# Side-chain replacements at a nanobody interface with thioredoxin-like protein CXXS1

Target, CXXS1 from a flowering plant: MARVVKIDSAESWNFYVSQAKNQNCPIVAHFTALWCIPSVFMNSFFEELAFNYKDALFLIVDVDEVKEVASQLEVKAMPTFLFLKDGNAMDKLVGANPDEIKKRVDGFVQSSRVVHIA

Starting nanobody: QVQLVESGGGLVQAGGSLRLSCTASGRTISTYDMAWFRQAPGKERDRVSAILGRYGRTWYHDSVKGRFTISRDNAKNTVYLQMNSLKPEDTAVYYCAAQSDRGYSSRDDKIYWGQGTQVTVSS

Predicted starting complex, target first:
């Protein structure tokens, strides 16, 4: 069962961002490319994160398949991880460092839950 | 310009072991992202293992985890794949790949591929 949503168009990107906004659901987006070894190997790790952090929406974007999204967000290096809340990019992490990525995901998801209390 | 030469493939019985080598020339690979891929007959090339950047963080496909070990010998400019408890399903051409050492890449950062080495595991 896939917990990571692969974005196949600018329209599907917009759909999932809007849907997550309506549900107060944070997004973690992984921008990847076939010409980038570390990003290709991070796909399995990203699926693991999605399994462990079920209260966030995990999206994967191949920058060559969906050029419009990467261009609009000025994503030029892979892997890039974007952290979105309410349609806004809140944080950006470039590079294949699993420990740093997990730390950022955990902090991002935790901060979203604290907002619900207030 | 990095040139990669794989060696160590061959025919082995199920349960056996092989060590693949990938020796680089042209540039020192001590800080590069290095990976092994494999392609079985009639299938697409798939990820096997990687040793990433100067920190040497390793990754393994679930199907080989616990059986395969990737390592790097910087003095010999060589990456190894130790393959233990081999299964017929491991039969494939194994390819070594190398890329830039920044932990990230842009489109201008080419992947360098070896020519591959055949591994055949018989029952």
């Amino acid at each position: 069962m896939a917990r990571v949503v692969k974005i196949d168009s600018a329209e599907s990107w917009n759909f999932y961002v809007s849907q997550a906004k309506n549900q107060n659901c944070p997004i973690v987006a992984h921008f990847t490319a076939l010409w980038c070894i570390p990003s290709v190997f991070m796909n399995s790790f990203f699926e693991e994160l999605a399994f462990n952090y079920k209260d966030a929406l995990f999206l994967i974007v191949d920058v060559d398949e969906v050029k419009e999204v990467a261009s609009q967000l000025e994503v030029k290096a892979m892997p890039t991880f974007l952290f979105l809340k309410d349609g806004n990019a809140m944080d950006k992490l470039v590079g294949a460092n699993p420990d740093e990525i997990k730390k950022r995901v955990d902090g991002f998801v935790q901060s979203s839950r604290v907002v619900h209390i207030a | 310009q990095v040139q990669l030469v794989e060696s160590g493939g061959g025919l082995v019985q199920a349960g056996g072991s092989l060590r693949l080598s990938c020796t680089a020339s042209g540039r020192t690979i001590s800080t590069y992202d290095m990976a092994w891929f494999r392609q079985a007959p009639g299938k697409e090339r798939d990820r096997v293992s990687a040793i990433l950047g100067r920190y040497g963080r390793t990754w393994y496909h679930d199907s080989v985890k616990g059986r395969f070990t990737i390592s790097r010998d910087n003095a010999k400019n060589t990456v190894y794949l130790q393959m233990n408890s081999l299964k017929p399903e491991d039969t494939a051409v194994y390819y070594c790949a190398a890329q830039s050492d920044r932990g990230y890449s842009s489109r201008d950062d080419k992947i360098y591929w070896g020519q591959g080495t055949q591994v055949t595991v018989s029952s």

The target site comprised a loop bearing Trp35 and Cys36, the helical stretch from Ile37 to Phe45, and neighbouring patches at Asp64, Lys76 to Pro79 and Val94 to Asp99. Both chains are numbered sequentially, without an antibody numbering scheme. All structures and binding outcomes here were computed, and none was measured. Each mutant carried replacements in the nanobody and was compared with the working design, the best found up to that point.

## CDR3 and the Trp35 loop

The first mutant combined S105T and R107N. Ser105 had rested on target Trp35 and Cys36 and shared a backbone hydrogen bond with Met78, while Arg107 lay against target Trp35 and formed a salt bridge with Asp64. The pair was predicted to impair binding, and no reliable pose emerged. Asparagine lacks arginine's reach and charge, a plausible cause, although threonine may have contributed.

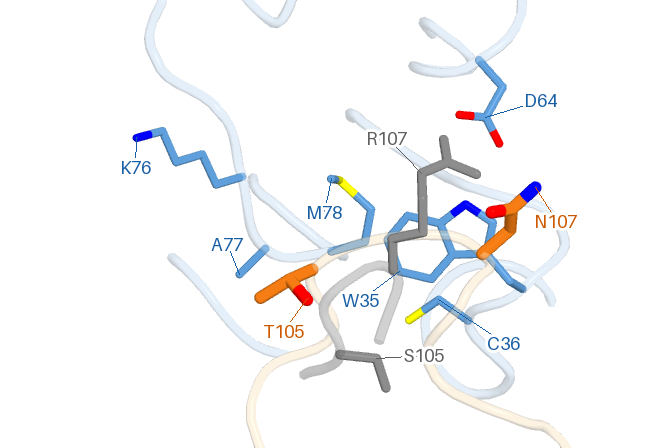
S105T and R107N overlaid on the earlier pose near target Trp35, Asp64 and Met78, with old side chains gray, new ones orange and target residues blue. Here and below, any dashes link polar atoms that lie close in one sampled model; the text follows the consensus of the predictions, so the two can differ.

Y104H and D109E replaced a tyrosine touching target Val94 and an aspartate grazing target Trp35. The score was essentially unchanged, and the working design stayed. His104 met target Pro38 and made a backbone hydrogen bond with Met78, perhaps offsetting the lost Val94 contact. Glu109 found no stable partner.

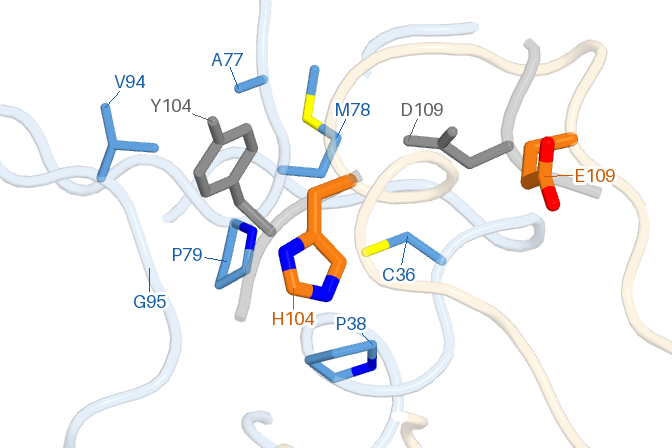
Y104H and D109E with target Pro38, Met78 and Val94.

Q99Y accompanied R107H. Gln99 had hydrogen-bonded to the backbone of target Trp35 and Ile37, and Arg107 had paired with target Asp64. This mutant was far inferior by the score and could not be placed reliably. Tyrosine lacks the amide and histidine is mostly uncharged, so both polar anchors were probably compromised.

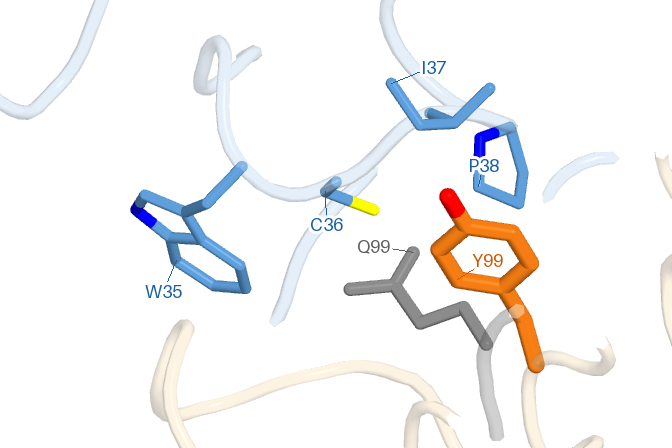
Q99Y beside target Trp35 and Ile37.

## Residues around Phe41 and Ala96

W59L, Y104W and D109K altered side chains that touched target Phe41 and Ser44, Val94, and (lightly) Trp35, respectively. Predicted binding was severely impaired, with no dependable pose. Leucine may have covered Phe41 less well, or tryptophan may have crowded position 104, but the effects were inseparable.

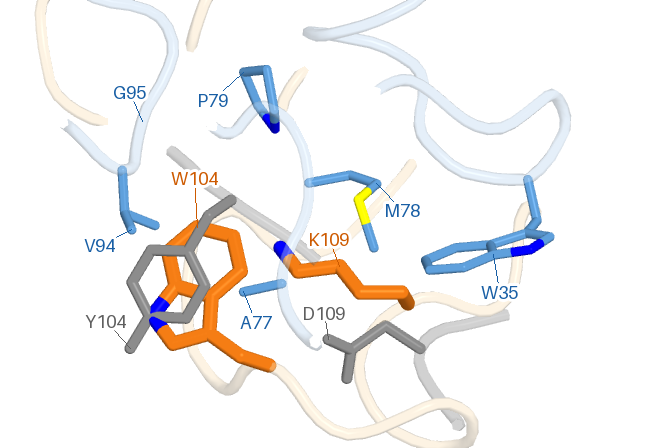
Y104W and D109K overlaid on the earlier pose near target Trp35 and Val94.

Another mutant joined D33Y, G103I and I111D. Asp33 had touched target Pro38, Gly103 had shared a backbone hydrogen bond with target Ala96, and Ile111 had covered target Trp35 and Ile37. It proved far inferior by the score, and its placement was uncertain. A charge against those two hydrophobic residues was one likely cost.

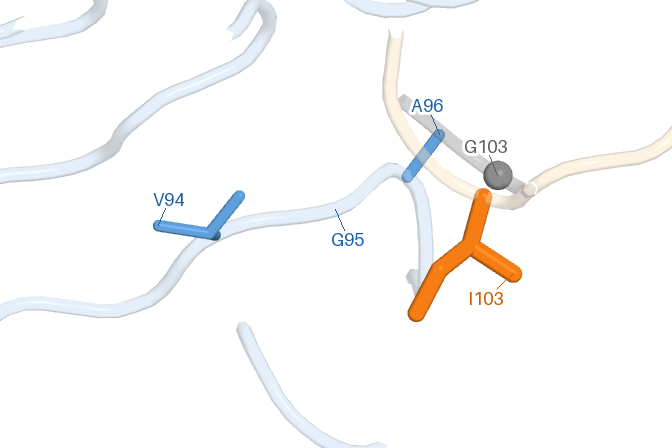
G103I beside target Val94, Gly95 and Ala96.

A35I enlarged an alanine facing target Phe41, while Q99A removed the amide bonded to the backbone of target Trp35 and Ile37. Together they were predicted to impair binding greatly, and no convincing complex formed. Alanine cannot supply those side-chain hydrogen bonds, though crowding by isoleucine was also possible.

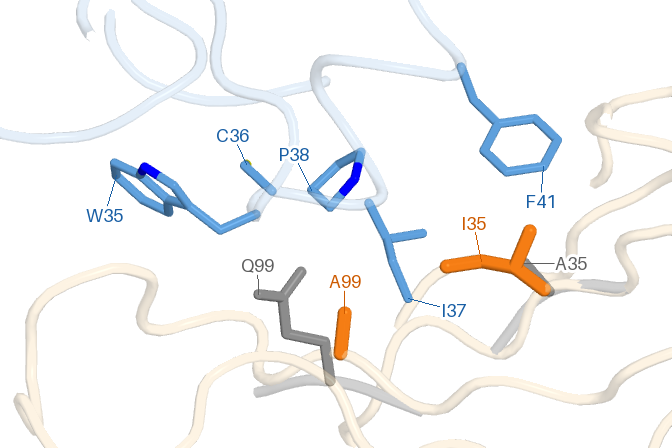
Q99A and A35I overlaid on the earlier pose near target Trp35, Ile37 and Phe41.

## CDR3 along Trp35, Met78 and Ala96

G103N and S105H changed the residues whose backbones bonded to target Ala96 and Met78. The mutant was far superior by the score and became the working design. Both bonds survived. Asn103 added packing against target Ala96, and His105 touched target Cys36 and Pro38 in place of Trp35 and Cys36. The larger side chains probably filled space without disturbing the backbone pairing, though neither could be credited alone.

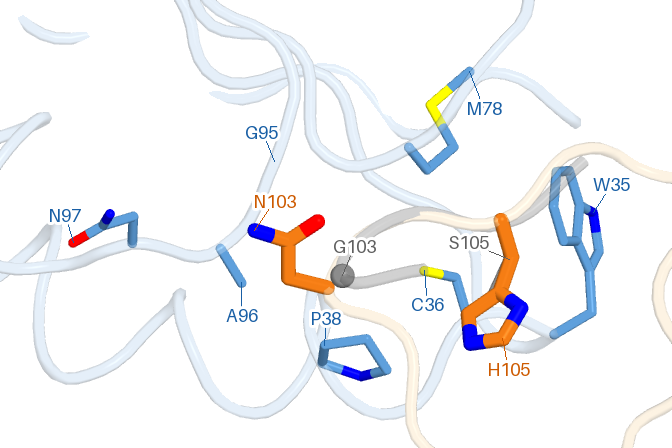
S105H and G103N with target Cys36, Pro38, Met78 and Ala96.

A98D and I111T replaced an alanine grazing target Ile37 and the isoleucine covering target Trp35 and Ile37. A large impairment of binding was predicted, without a trustworthy pose. Both replacements brought polar groups toward a greasy surface, where shedding their water would probably be costly.

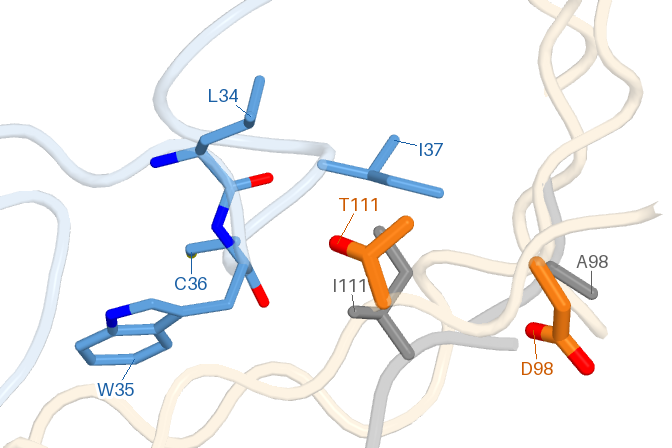
I111T and A98D overlaid on the earlier pose near target Trp35 and Ile37.

Q99G and R107P removed the glutamine bonded to the target backbone and the arginine bridging to target Asp64. By the score this mutant was far inferior, again lacking a reliable pose. Besides losing these anchors, CDR3 may have been reshaped by flexible glycine and rigid proline.

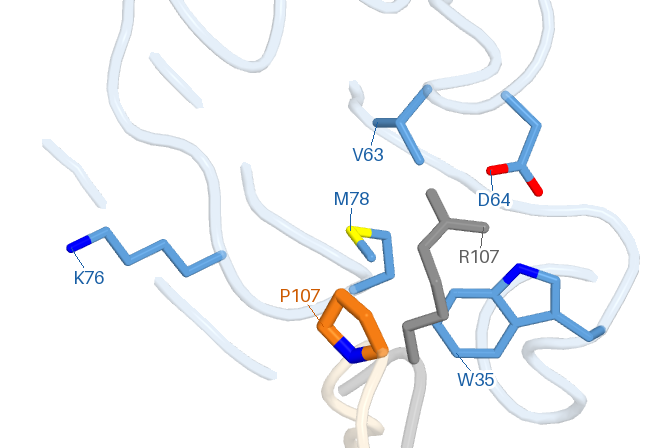
R107P near target Trp35 and Asp64.

In the mutant with S106T and I111P, the old serine had only brushed target Trp35, Lys76 and Ala77, whereas the isoleucine had covered target Trp35 and Ile37. The pair was predicted to improve binding and was carried forward. Thr106 and Tyr104 now both met target Ala77, and Pro111 held the Trp35 contact. Proline, unlike the aspartate and threonine tried there, kept the position nonpolar and may have stiffened the loop.

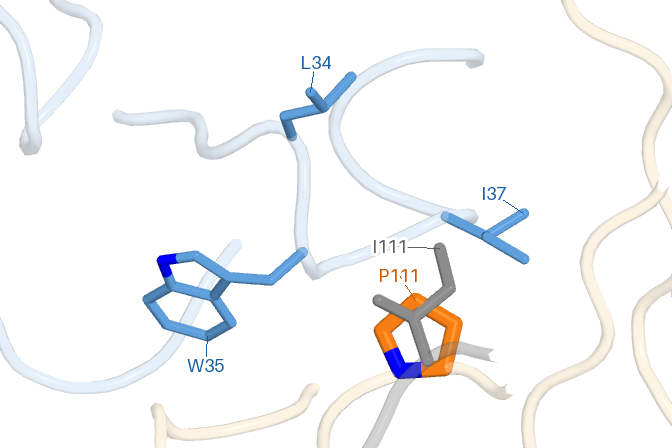
I111P beside target Leu34, Trp35 and Ile37.

R57G, A97V and T106L followed. In the working design Arg57 had no persistent contact, Ala97 skimmed target Ile37 and Thr106 touched target Ala77. The mutant was inferior by the score. Leu106 kept the Ala77 contact, Val97 had no lasting partner and Gly57 only grazed target Phe41. Nanobody Trp59 lost a hydrogen bond to target Ser44, possibly because glycine loosened CDR2.

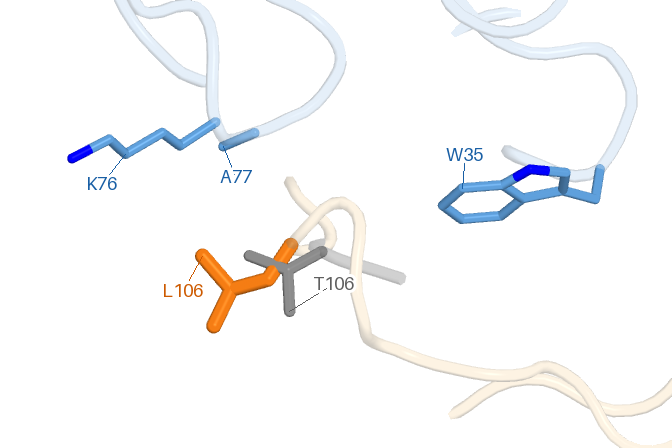
T106L near target Trp35, Lys76 and Ala77.

N103Y was combined with two reversions, H105S and T106S, at residues touching target Ala96, Cys36 and Pro38, and Ala77, respectively. Binding was predicted to be much impaired. The backbone bonds persisted, but Tyr103 packed against target Gly95 and Asn97, Ser105 traded Pro38 for Trp35, and Ser106 lost Ala77. Backbone pairing alone therefore seemed insufficient to preserve the earlier gains.

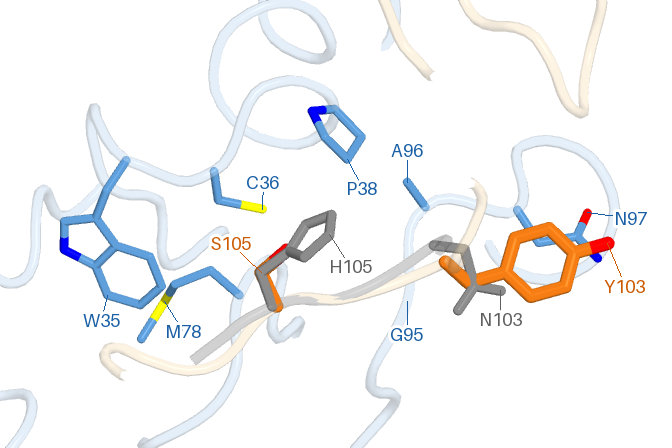
N103Y and H105S with target Trp35, Pro38, Gly95 and Asn97.

## CDR2 and the helix bearing Phe41

D33E and L52F enlarged two residues beside target Ile37, which Asp33 contacted and Leu52 only grazed. The result was far inferior by the score. Glu33 met target Pro38, Phe52 reached target Phe41, and nanobody Tyr104 left target Ala77. The added bulk may have shifted the nanobody, but the contacts did not clearly explain so large a decline.

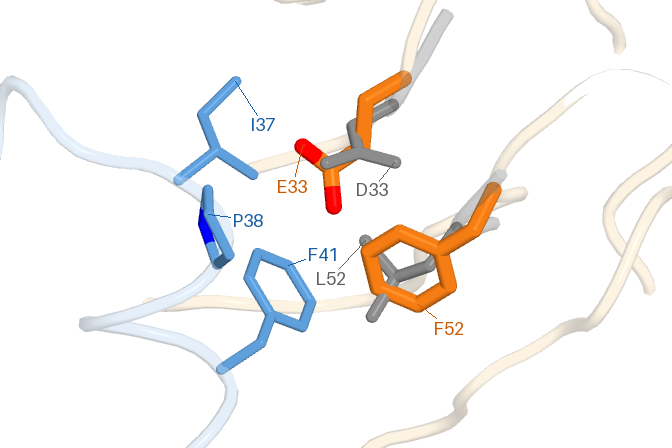
D33E and L52F with target Ile37, Pro38 and Phe41.

A50L, G53T and S100Q changed an alanine touching target Phe41 and two residues without stable contacts. This combination was predicted to improve binding and became the working design. Leu50 lay against Phe41, while Thr53 and Gln100 remained unengaged. Nanobody Phe37, Arg47 and Leu52 gained contacts with target Ile37, Ser44 and Pro38, respectively. Fuller packing by leucine was a reasonable explanation, although indirect effects of the other two could not be excluded.

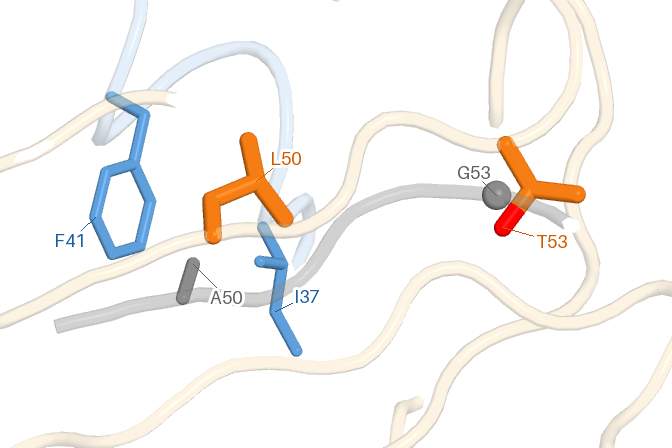
A50L and G53T near target Ile37 and Phe41.

R57L and H105Y replaced an arginine that now touched target Pro98 and bridged to Asp99, and the histidine on target Cys36 and Pro38. A large impairment of binding was predicted. Tyr105 retained histidine's contacts, but Leu57 made none that lasted, and nanobody Asn103 lost its hydrogen bond to the backbone of target Val94. The missing salt bridge probably mattered, and the larger ring may also have displaced CDR3.

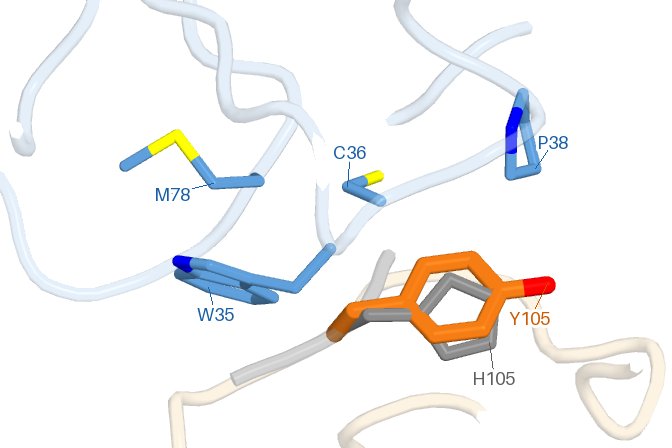
H105Y with target Cys36, Pro38 and Met78.

L50Y and D109F altered the leucine on target Phe41 and the aspartate brushing target Trp35. The mutant was far inferior by the score. Phe109 still only brushed Trp35. Tyr50 spread across target Ile37, Val40 and Phe41, while nanobody Ala35 and Phe37 both lost Phe41, suggesting that tyrosine overfilled a space that accommodated leucine.

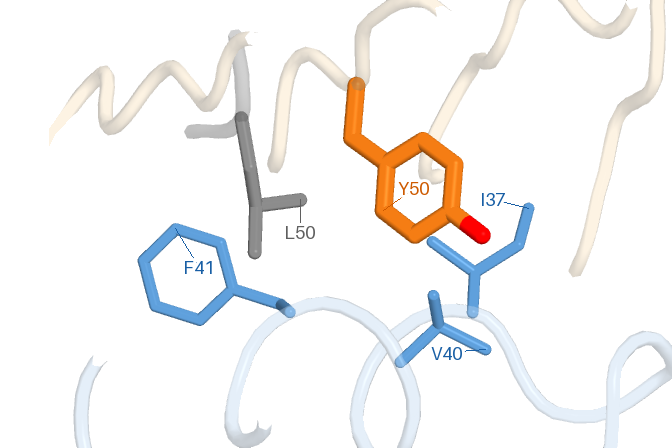
L50Y against target Ile37, Val40 and Phe41.

## The interface as a whole

The best design carried A50L, G53T, S100Q, G103N, S105H, S106T and I111P. It was far superior to the starting nanobody by the score, with a confidently predicted interface.

Final nanobody: QVQLVESGGGLVQAGGSLRLSCTASGRTISTYDMAWFRQAPGKERDRVSLILTRYGRTWYHDSVKGRFTISRDNAKNTVYLQMNSLKPEDTAVYYCAAQQDRNYHTRDDKPYWGQGTQVTVSS

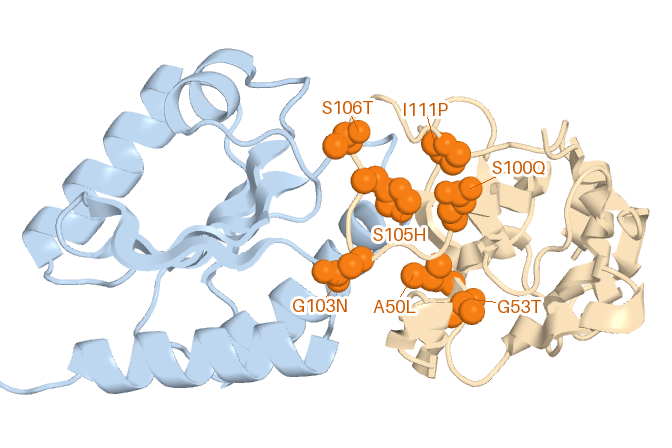
The final complex, with the target pale blue, the nanobody pale orange and side chains differing from the start as orange spheres.

The predictions favored a snug hydrophobic enclosure of target Phe41, formed by nanobody Ala35, Phe37, Leu50 and Trp59 together with the long side chain of Arg47. In CDR3 they favored medium-sized side chains, Asn103 and His105, with backbones paired to target Ala96 and Met78. Tyr104 covered target Ala77 and Val94, and a nonpolar residue at 111 suited target Trp35 and Ile37. The favored polar anchors were the Gln99 amide against the target backbone and arginines at 107 and 57 facing target Asp64 and Asp99.

Because replacements always came in groups, these preferences remained inferences. The predictions argued against removing those anchors, placing polar groups at 98 or 111, and introducing bulky aromatic rings at 50, 52, 103 or 105.